# Nanobody mutations at the surface of a DUF4440 protein

The target was a DUF4440 domain-containing protein from leotiomyceta, possibly one domain of a longer chain: MTSIIQNSSPVDVVKAFIACVRTKDVEHMRKMMHPKATACLIRENEPHFKPLAEAIDPLAKAEQELVEVSWDEVEHIDGEYATVWATWSMHWDGELHQLGSSSYSCWKSPLSGWIILTMSDVARPPNDTVRV

The starting binder was a 118-residue nanobody (VHH): QVQLQESGGGLVQPGGSLRLSCAASGSTSSIVTMGWYRQVPGKERELVATITSGGRTKFADSARGRFTISRGNAKNTVYLQMNNLKPEDTAVYYCWSLRLDWPPIDTWGQGTQVTVSS

The site combined target helices (Val21, Ala55, Pro58, Leu59, Lys61), strands (including Leu41, Arg43, Leu66, Trp92, His97 and Gln98) and a loop from Ala62 to Gln64. The binder's CDR3 made most of the starting contacts. Its Trp102 sat among target Val21, Met29, Leu59, Trp88 and Met90, hydrogen-bonding to Glu68 and, through the backbone, to Arg43 and Gln98.

All structures and outcomes here were computed, and none was measured experimentally. Numbering is sequential along each chain and follows no antibody scheme. Mutations always refer to the binder, and each mutant was built on and compared with the baseline, the best design up to that point.

## Leu98→Asp + Asp106→Trp

This CDR3 pair was predicted to impair binding. Leu98 had rested against target Ala62, while Asp106 had touched Pro58 and formed a salt bridge with Lys61. The mutant could not be placed reliably. Putting charge on a nonpolar contact and removing the lysine's partner could each have hurt.

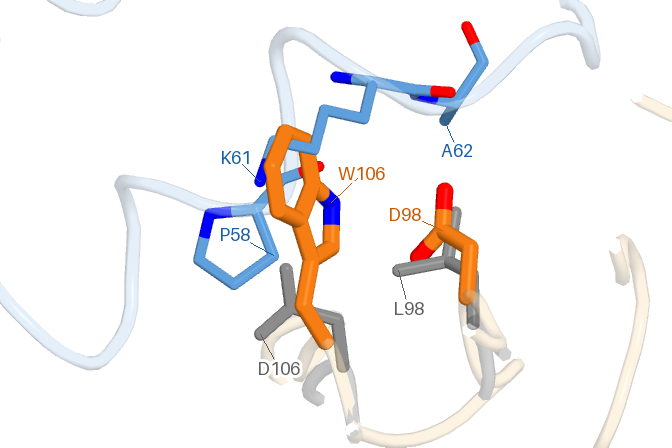
Leu98→Asp + Asp106→Trp overlaid on the baseline pose near target Pro58, Lys61 and Ala62, with old side chains gray, new ones orange and target residues blue. The close-ups each come from a single predicted structure, whose polar contacts are dashed; the text counts only contacts that most of the models share.

## Asp106→Glu

The predicted effect was strongly positive, and this mutant became the baseline. Glu106 kept both the contact with target Pro58 and the salt bridge to Lys61, while binder Thr50 gained a hydrogen bond to target Glu63. The extra methylene may have let the acid reach the lysine with the nanobody seated more comfortably.

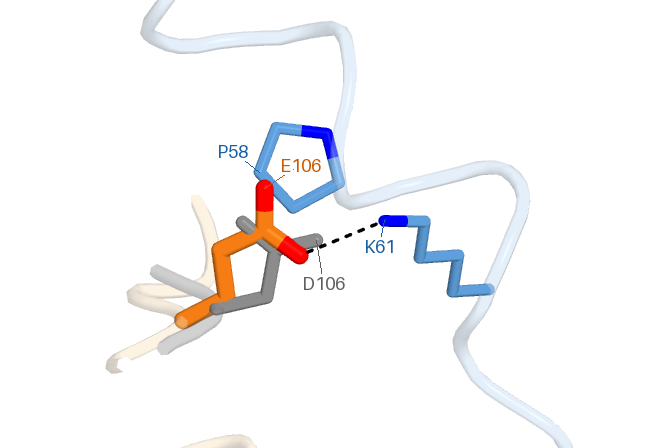
Asp106→Glu beside target Pro58 and Lys61.

## Leu100→Glu

This CDR3 mutation was computed to be highly unfavorable. Leu100 had lain against target Trp92 and His97, but in a shifted pose the glutamate only grazed Leu41, Arg43 and Gln98. Binder Thr50 and Arg56 both lost their links to target Glu63. A carboxylate was probably a poor cover for those rings.

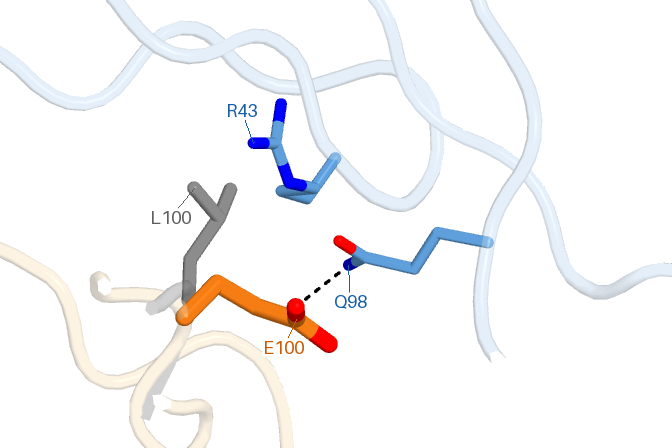
Leu100→Glu near target Arg43 and Gln98, with the baseline overlaid on the mutant's pose.

## Leu100→Asn

The predicted effect was about neutral, so Leu100 stayed. Asparagine remained against target Trp92 and His97, adding a backbone hydrogen bond to the former and a hydrogen bond to the latter. Neighboring contacts were traded, and the salt bridge from binder Arg56 to target Glu63 disappeared. The position apparently did not require a hydrophobic residue.

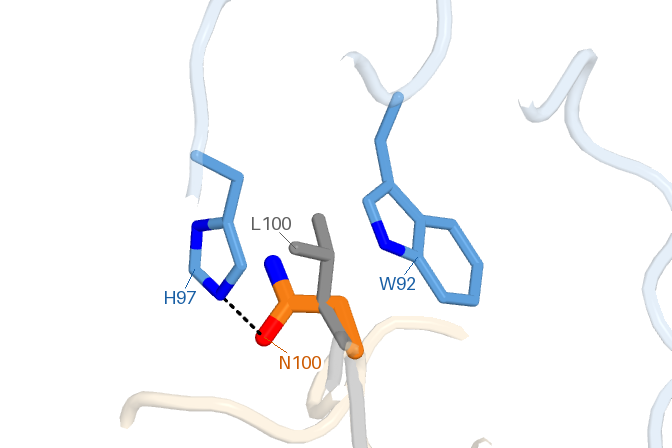
Leu100→Asn beside target Trp92 and His97.

## Arg99→Pro + Leu100→Ile

Together these were predicted to impair binding severely. Neither arginine nor proline at 99 held a lasting target contact, but the nanobody bound differently in the model, with residue 100 leaving target Trp92 and His97 for Leu41, Arg43, His48 and Lys50. Proline and β-branched isoleucine both restrict the backbone, so either might have reshaped CDR3.

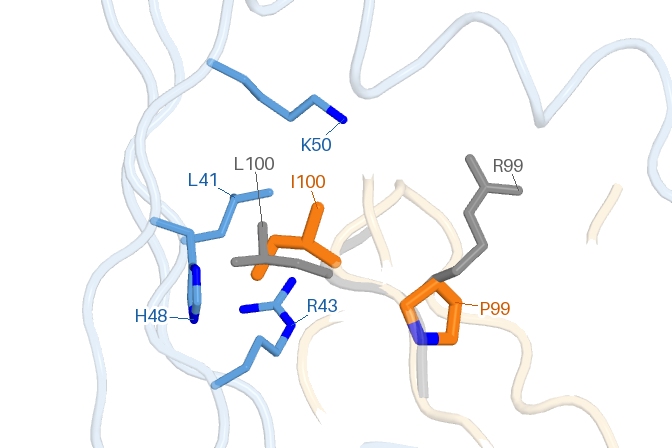
Arg99→Pro + Leu100→Ile near target Leu41, Arg43, His48 and Lys50, with the baseline overlaid on the mutant's pose.

## Thr50→Ile + Pro104→Leu

The pair was computed to be unfavorable. In CDR2, Ile50 still touched target Glu63 but lacked threonine's hydrogen-bonding hydroxyl. In CDR3, Leu104 extended proline's contact with target Leu59 to Pro58 and Trp92. Binder Lys58 replaced Arg56 as the partner of target Glu63. The wider nonpolar contact may not have repaid the lost hydrogen bond or loop rigidity.

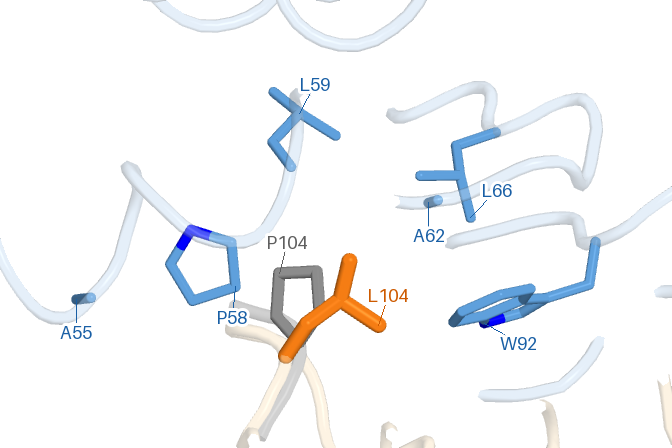
Pro104→Leu amid target Pro58, Leu59, Leu66 and Trp92.

## Leu98→Gly + Leu100→Phe

Here the predicted effect was strongly negative. The leucines had covered target Ala62 (from 98) and Trp92 and His97 (from 100), and no dependable complex emerged without them. Glycine removed a side chain and added flexibility, while phenylalanine added rigid bulk; either could have been responsible.

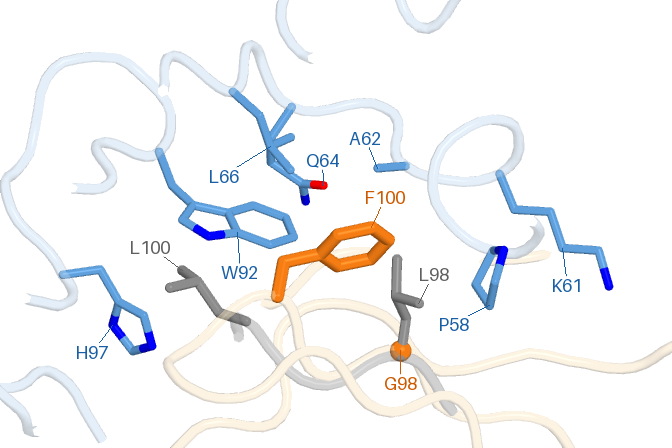
Leu98→Gly + Leu100→Phe overlaid on the baseline pose near target Ala62, Trp92 and His97.

## Leu100→Phe + Asp101→Arg

This combination was computed to be very unfavorable. Asp101 in CDR3 had formed a salt bridge with target Arg43 and a hydrogen bond with Gln98. The mutant's placement was uncertain, but reversing the charge beside an arginine would be expected to cause repulsion. Phe100 may also have fitted poorly against target Trp92 and His97.

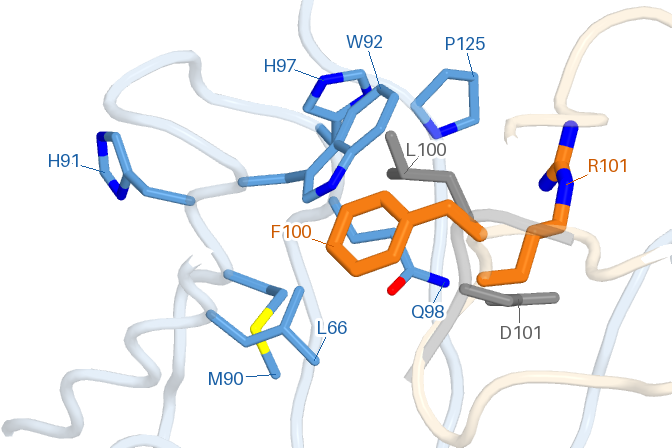
Leu100→Phe + Asp101→Arg near target Trp92, His97 and Gln98.

## Asp101→Glu + Pro103→Leu

These mutations were predicted to impair binding sharply. Pro103 in CDR3 had nestled against target Leu41, Ala55 and Met119, and the mutant had no trustworthy binding mode. Glu101 preserved the charge that had paired with target Arg43, so its extra length, or the loss of the proline next to binder Trp102, seemed the likelier problem.

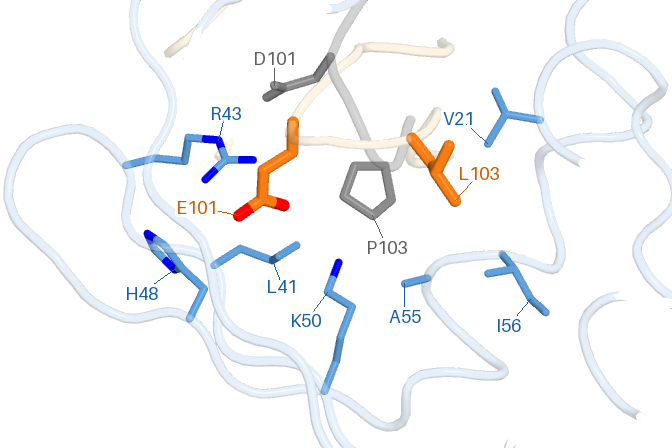
Asp101→Glu + Pro103→Leu near target Leu41, Arg43 and Ala55.

## Leu100→Lys + Asp101→Asn

The predicted effect was positive, and both mutations entered the baseline. Lys100 retained the contacts with target Trp92 and His97, plausibly through its aliphatic stem. Asn101 hydrogen-bonded to Arg43 and Gln98, showing that the salt bridge was dispensable here. Binder Trp102 and Pro104 gained target Leu66, and Pro104 also reached Trp92, while contacts with Met29 and Met119 lapsed. Similar shifts had accompanied the neutral Leu100→Asn, so they did not explain the gain, and neither mutation could be credited alone.

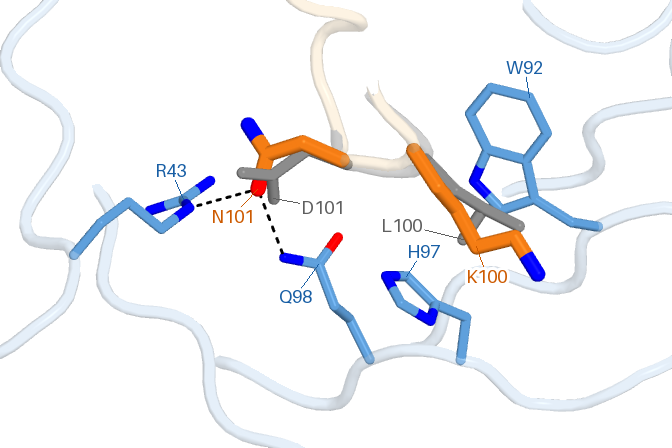
Leu100→Lys + Asp101→Asn with target Arg43, Trp92, His97 and Gln98.

## Thr50→Asp + Pro103→Tyr

The model computed this pair to be strongly unfavorable and could not settle on a complex. Asp50 put an acid where threonine had hydrogen-bonded to target Glu63, inviting repulsion. Tyrosine may also have been too large for proline's place against target Leu41 and Ala55.

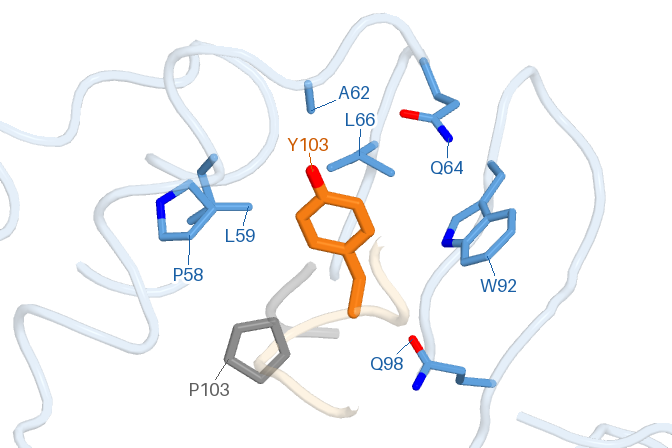
Pro103→Tyr with target Pro58, Leu59, Leu66 and Trp92.

## Arg56→Ser + Asn101→Leu

This mutant was predicted to impair binding. In CDR2, Ser56 lost arginine's salt bridge to target Glu63. Leu101 gave up the hydrogen bonds to Arg43 and Gln98 and merely brushed Trp92, His97 and Gln98. Binder Lys100 gained a salt bridge to target Glu95 and a backbone hydrogen bond to His97, evidently without compensating. Since the Arg56 bridge had vanished at no net cost in Leu100→Asn, Leu101 was the stronger suspect.

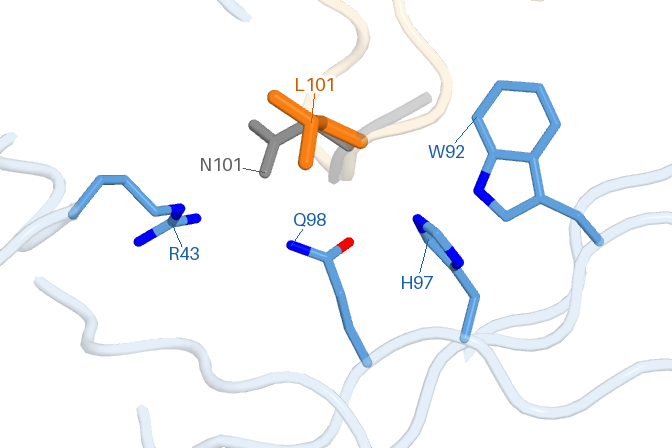
Asn101→Leu near target Arg43, Trp92, His97 and Gln98.

## Leu98→Ala

On its own, this mutation had a large negative predicted effect. Leucine's only steady partner had been target Ala62, yet trimming it to a methyl group left the binding mode unresolved. The side chain probably filled space against the target or supported CDR3 more than that modest contact suggested.

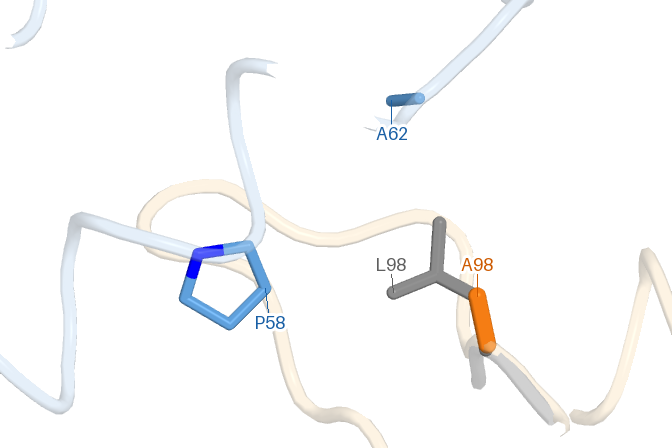
Leu98→Ala overlaid on the baseline pose near target Pro58 and Ala62.

## Lys100→Ile + Pro103→Phe

The two were computed to be highly unfavorable. Lys100 had lain along target Trp92 and His97, and Pro103 against Leu41 and Ala55, but no credible arrangement replaced them. β-branching at 100 or bulk at 103 could have disturbed the loop on either side of binder Trp102.

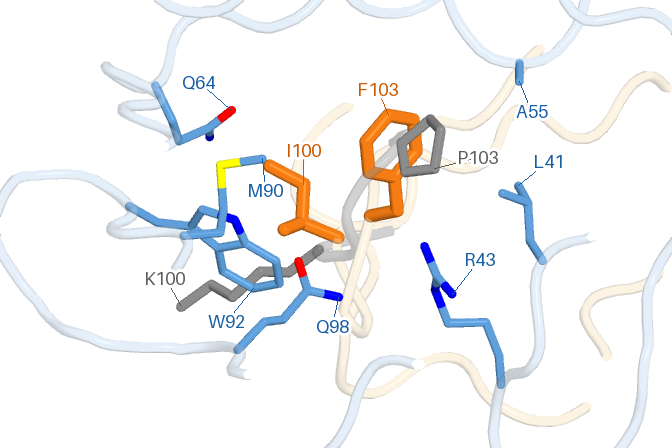
Lys100→Ile + Pro103→Phe near target Leu41, Ala55 and Trp92.

## Arg56→His + Leu98→Met

This pair was predicted to improve binding and was carried forward. His56 gave up the salt bridge to target Glu63 and found no regular partner, though binder Thr52 now touched that glutamate. Met98 kept target Ala62 and also reached Pro58 and Lys61. A longer, flexible nonpolar chain following the helix surface was a plausible source of the gain, although it was not tested alone.

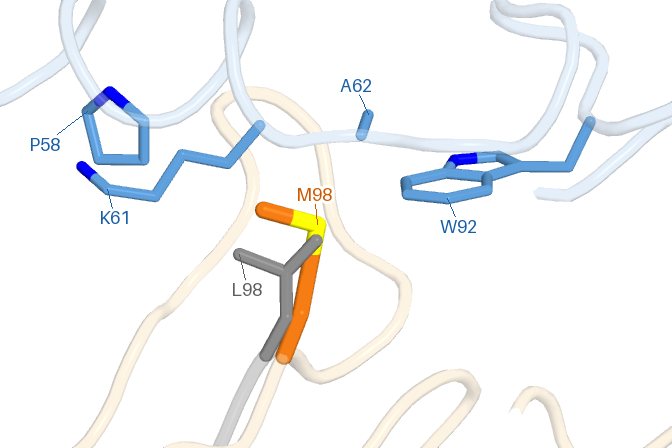
Leu98→Met with target Pro58, Lys61, Ala62 and Trp92.

## Thr33→Ile + Met98→Gln

A strongly negative effect was predicted, with no reliable docking. Ile33 in CDR1 removed the hydroxyl that had hydrogen-bonded to target Gln64. Glutamine roughly matched methionine's length but offered a polar amide to target Pro58, Lys61 and Ala62. Either mismatch might have sufficed.

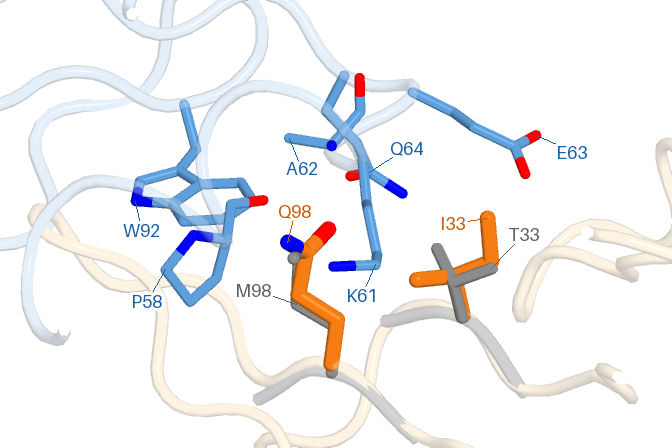
Thr33→Ile + Met98→Gln overlaid on the baseline pose near target Pro58, Lys61, Ala62 and Gln64.

## Lys100→Tyr + Pro104→Val

These were predicted to impair binding greatly. Lys100 had contacted target Trp92 and His97, with a backbone hydrogen bond to the latter, and Pro104 had sat against Leu66 and Trp92. The mutant's position was ambiguous. An aromatic ring at 100 and the loss of proline's constraint were both possible causes.

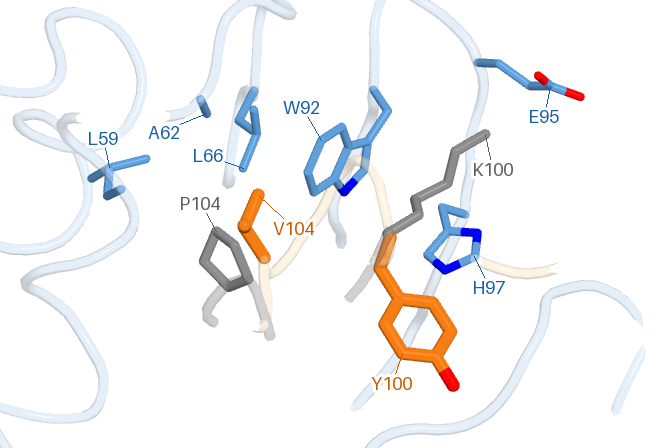
Lys100→Tyr + Pro104→Val overlaid on the baseline pose near target Leu66, Trp92 and His97.

## Pro104→Trp

This single mutation was computed to be very unfavorable. Tryptophan kept target Trp92, exchanged Leu66 for Pro58, and made backbone hydrogen bonds with target Lys50 and Ala55. Meanwhile CDR1 pulled away: binder Val32 and Thr33 lost their hydrogen bonds to target Gln64, and Val32 left Trp92. The large ring seemed to win local contacts at the expense of the wider fit.

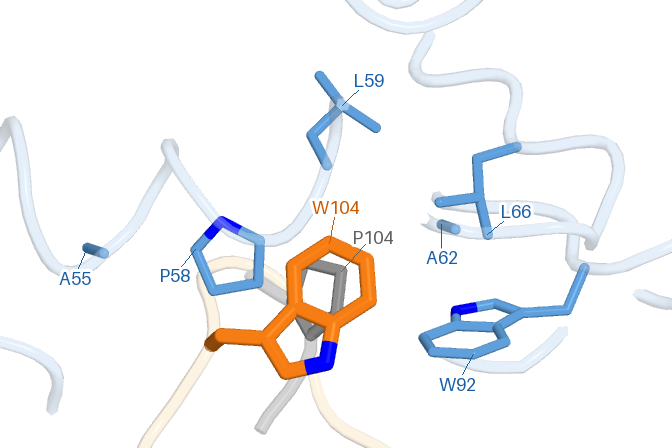
Pro104→Trp amid target Ala55, Pro58, Leu66 and Trp92.

## The final design and what the target wants

The best design carried Arg56→His + Leu98→Met + Leu100→Lys + Asp101→Asn + Asp106→Glu. It was predicted to improve binding greatly over the start, with a confidently modelled interface.

Its sequence was: QVQLQESGGGLVQPGGSLRLSCAASGSTSSIVTMGWYRQVPGKERELVATITSGGHTKFADSARGRFTISRGNAKNTVYLQMNNLKPEDTAVYYCWSMRKNWPPIETWGQGTQVTVSS

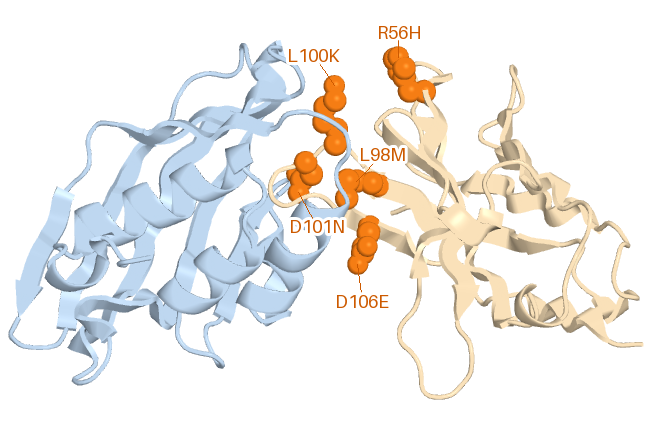
The final complex, with the target pale blue, the binder pale orange and side chains that differ from the start as orange spheres.

The predictions favored an interface carried by CDR3. Binder Trp102 filled the pocket lined by target Val21, Leu59, Leu66, Trp88 and Met90 and hydrogen-bonded to Glu68, although it was never mutated to test its importance. Compact prolines were preferred at 103, against target Leu41 and Ala55, and at 104, against Leu66 and Trp92. Every mutant replacing either fared worse, but only Pro104→Trp did so in isolation.

Along the target's Pro58–Ala62 stretch, the models favored a sizeable nonpolar residue at binder 98, methionine or leucine, and glutamate over aspartate at 106 to pair with Lys61. Binder 100 accepted lysine, leucine or asparagine against target Trp92 and His97, while 101 suited a short hydrogen-bonding residue near Arg43 and Gln98. Binder threonines 33 and 50 supplied hydroxyls to target Gln64 and Glu63, and position 56 needed no salt bridge.

The predictions argued against alanine at 98, glutamate at 100 and tryptophan at 104. On the weaker evidence of paired mutations, they also disfavored glycine or polar residues at 98, isoleucine or aromatics at 100, larger side chains at 101 and 103, and replacing either threonine.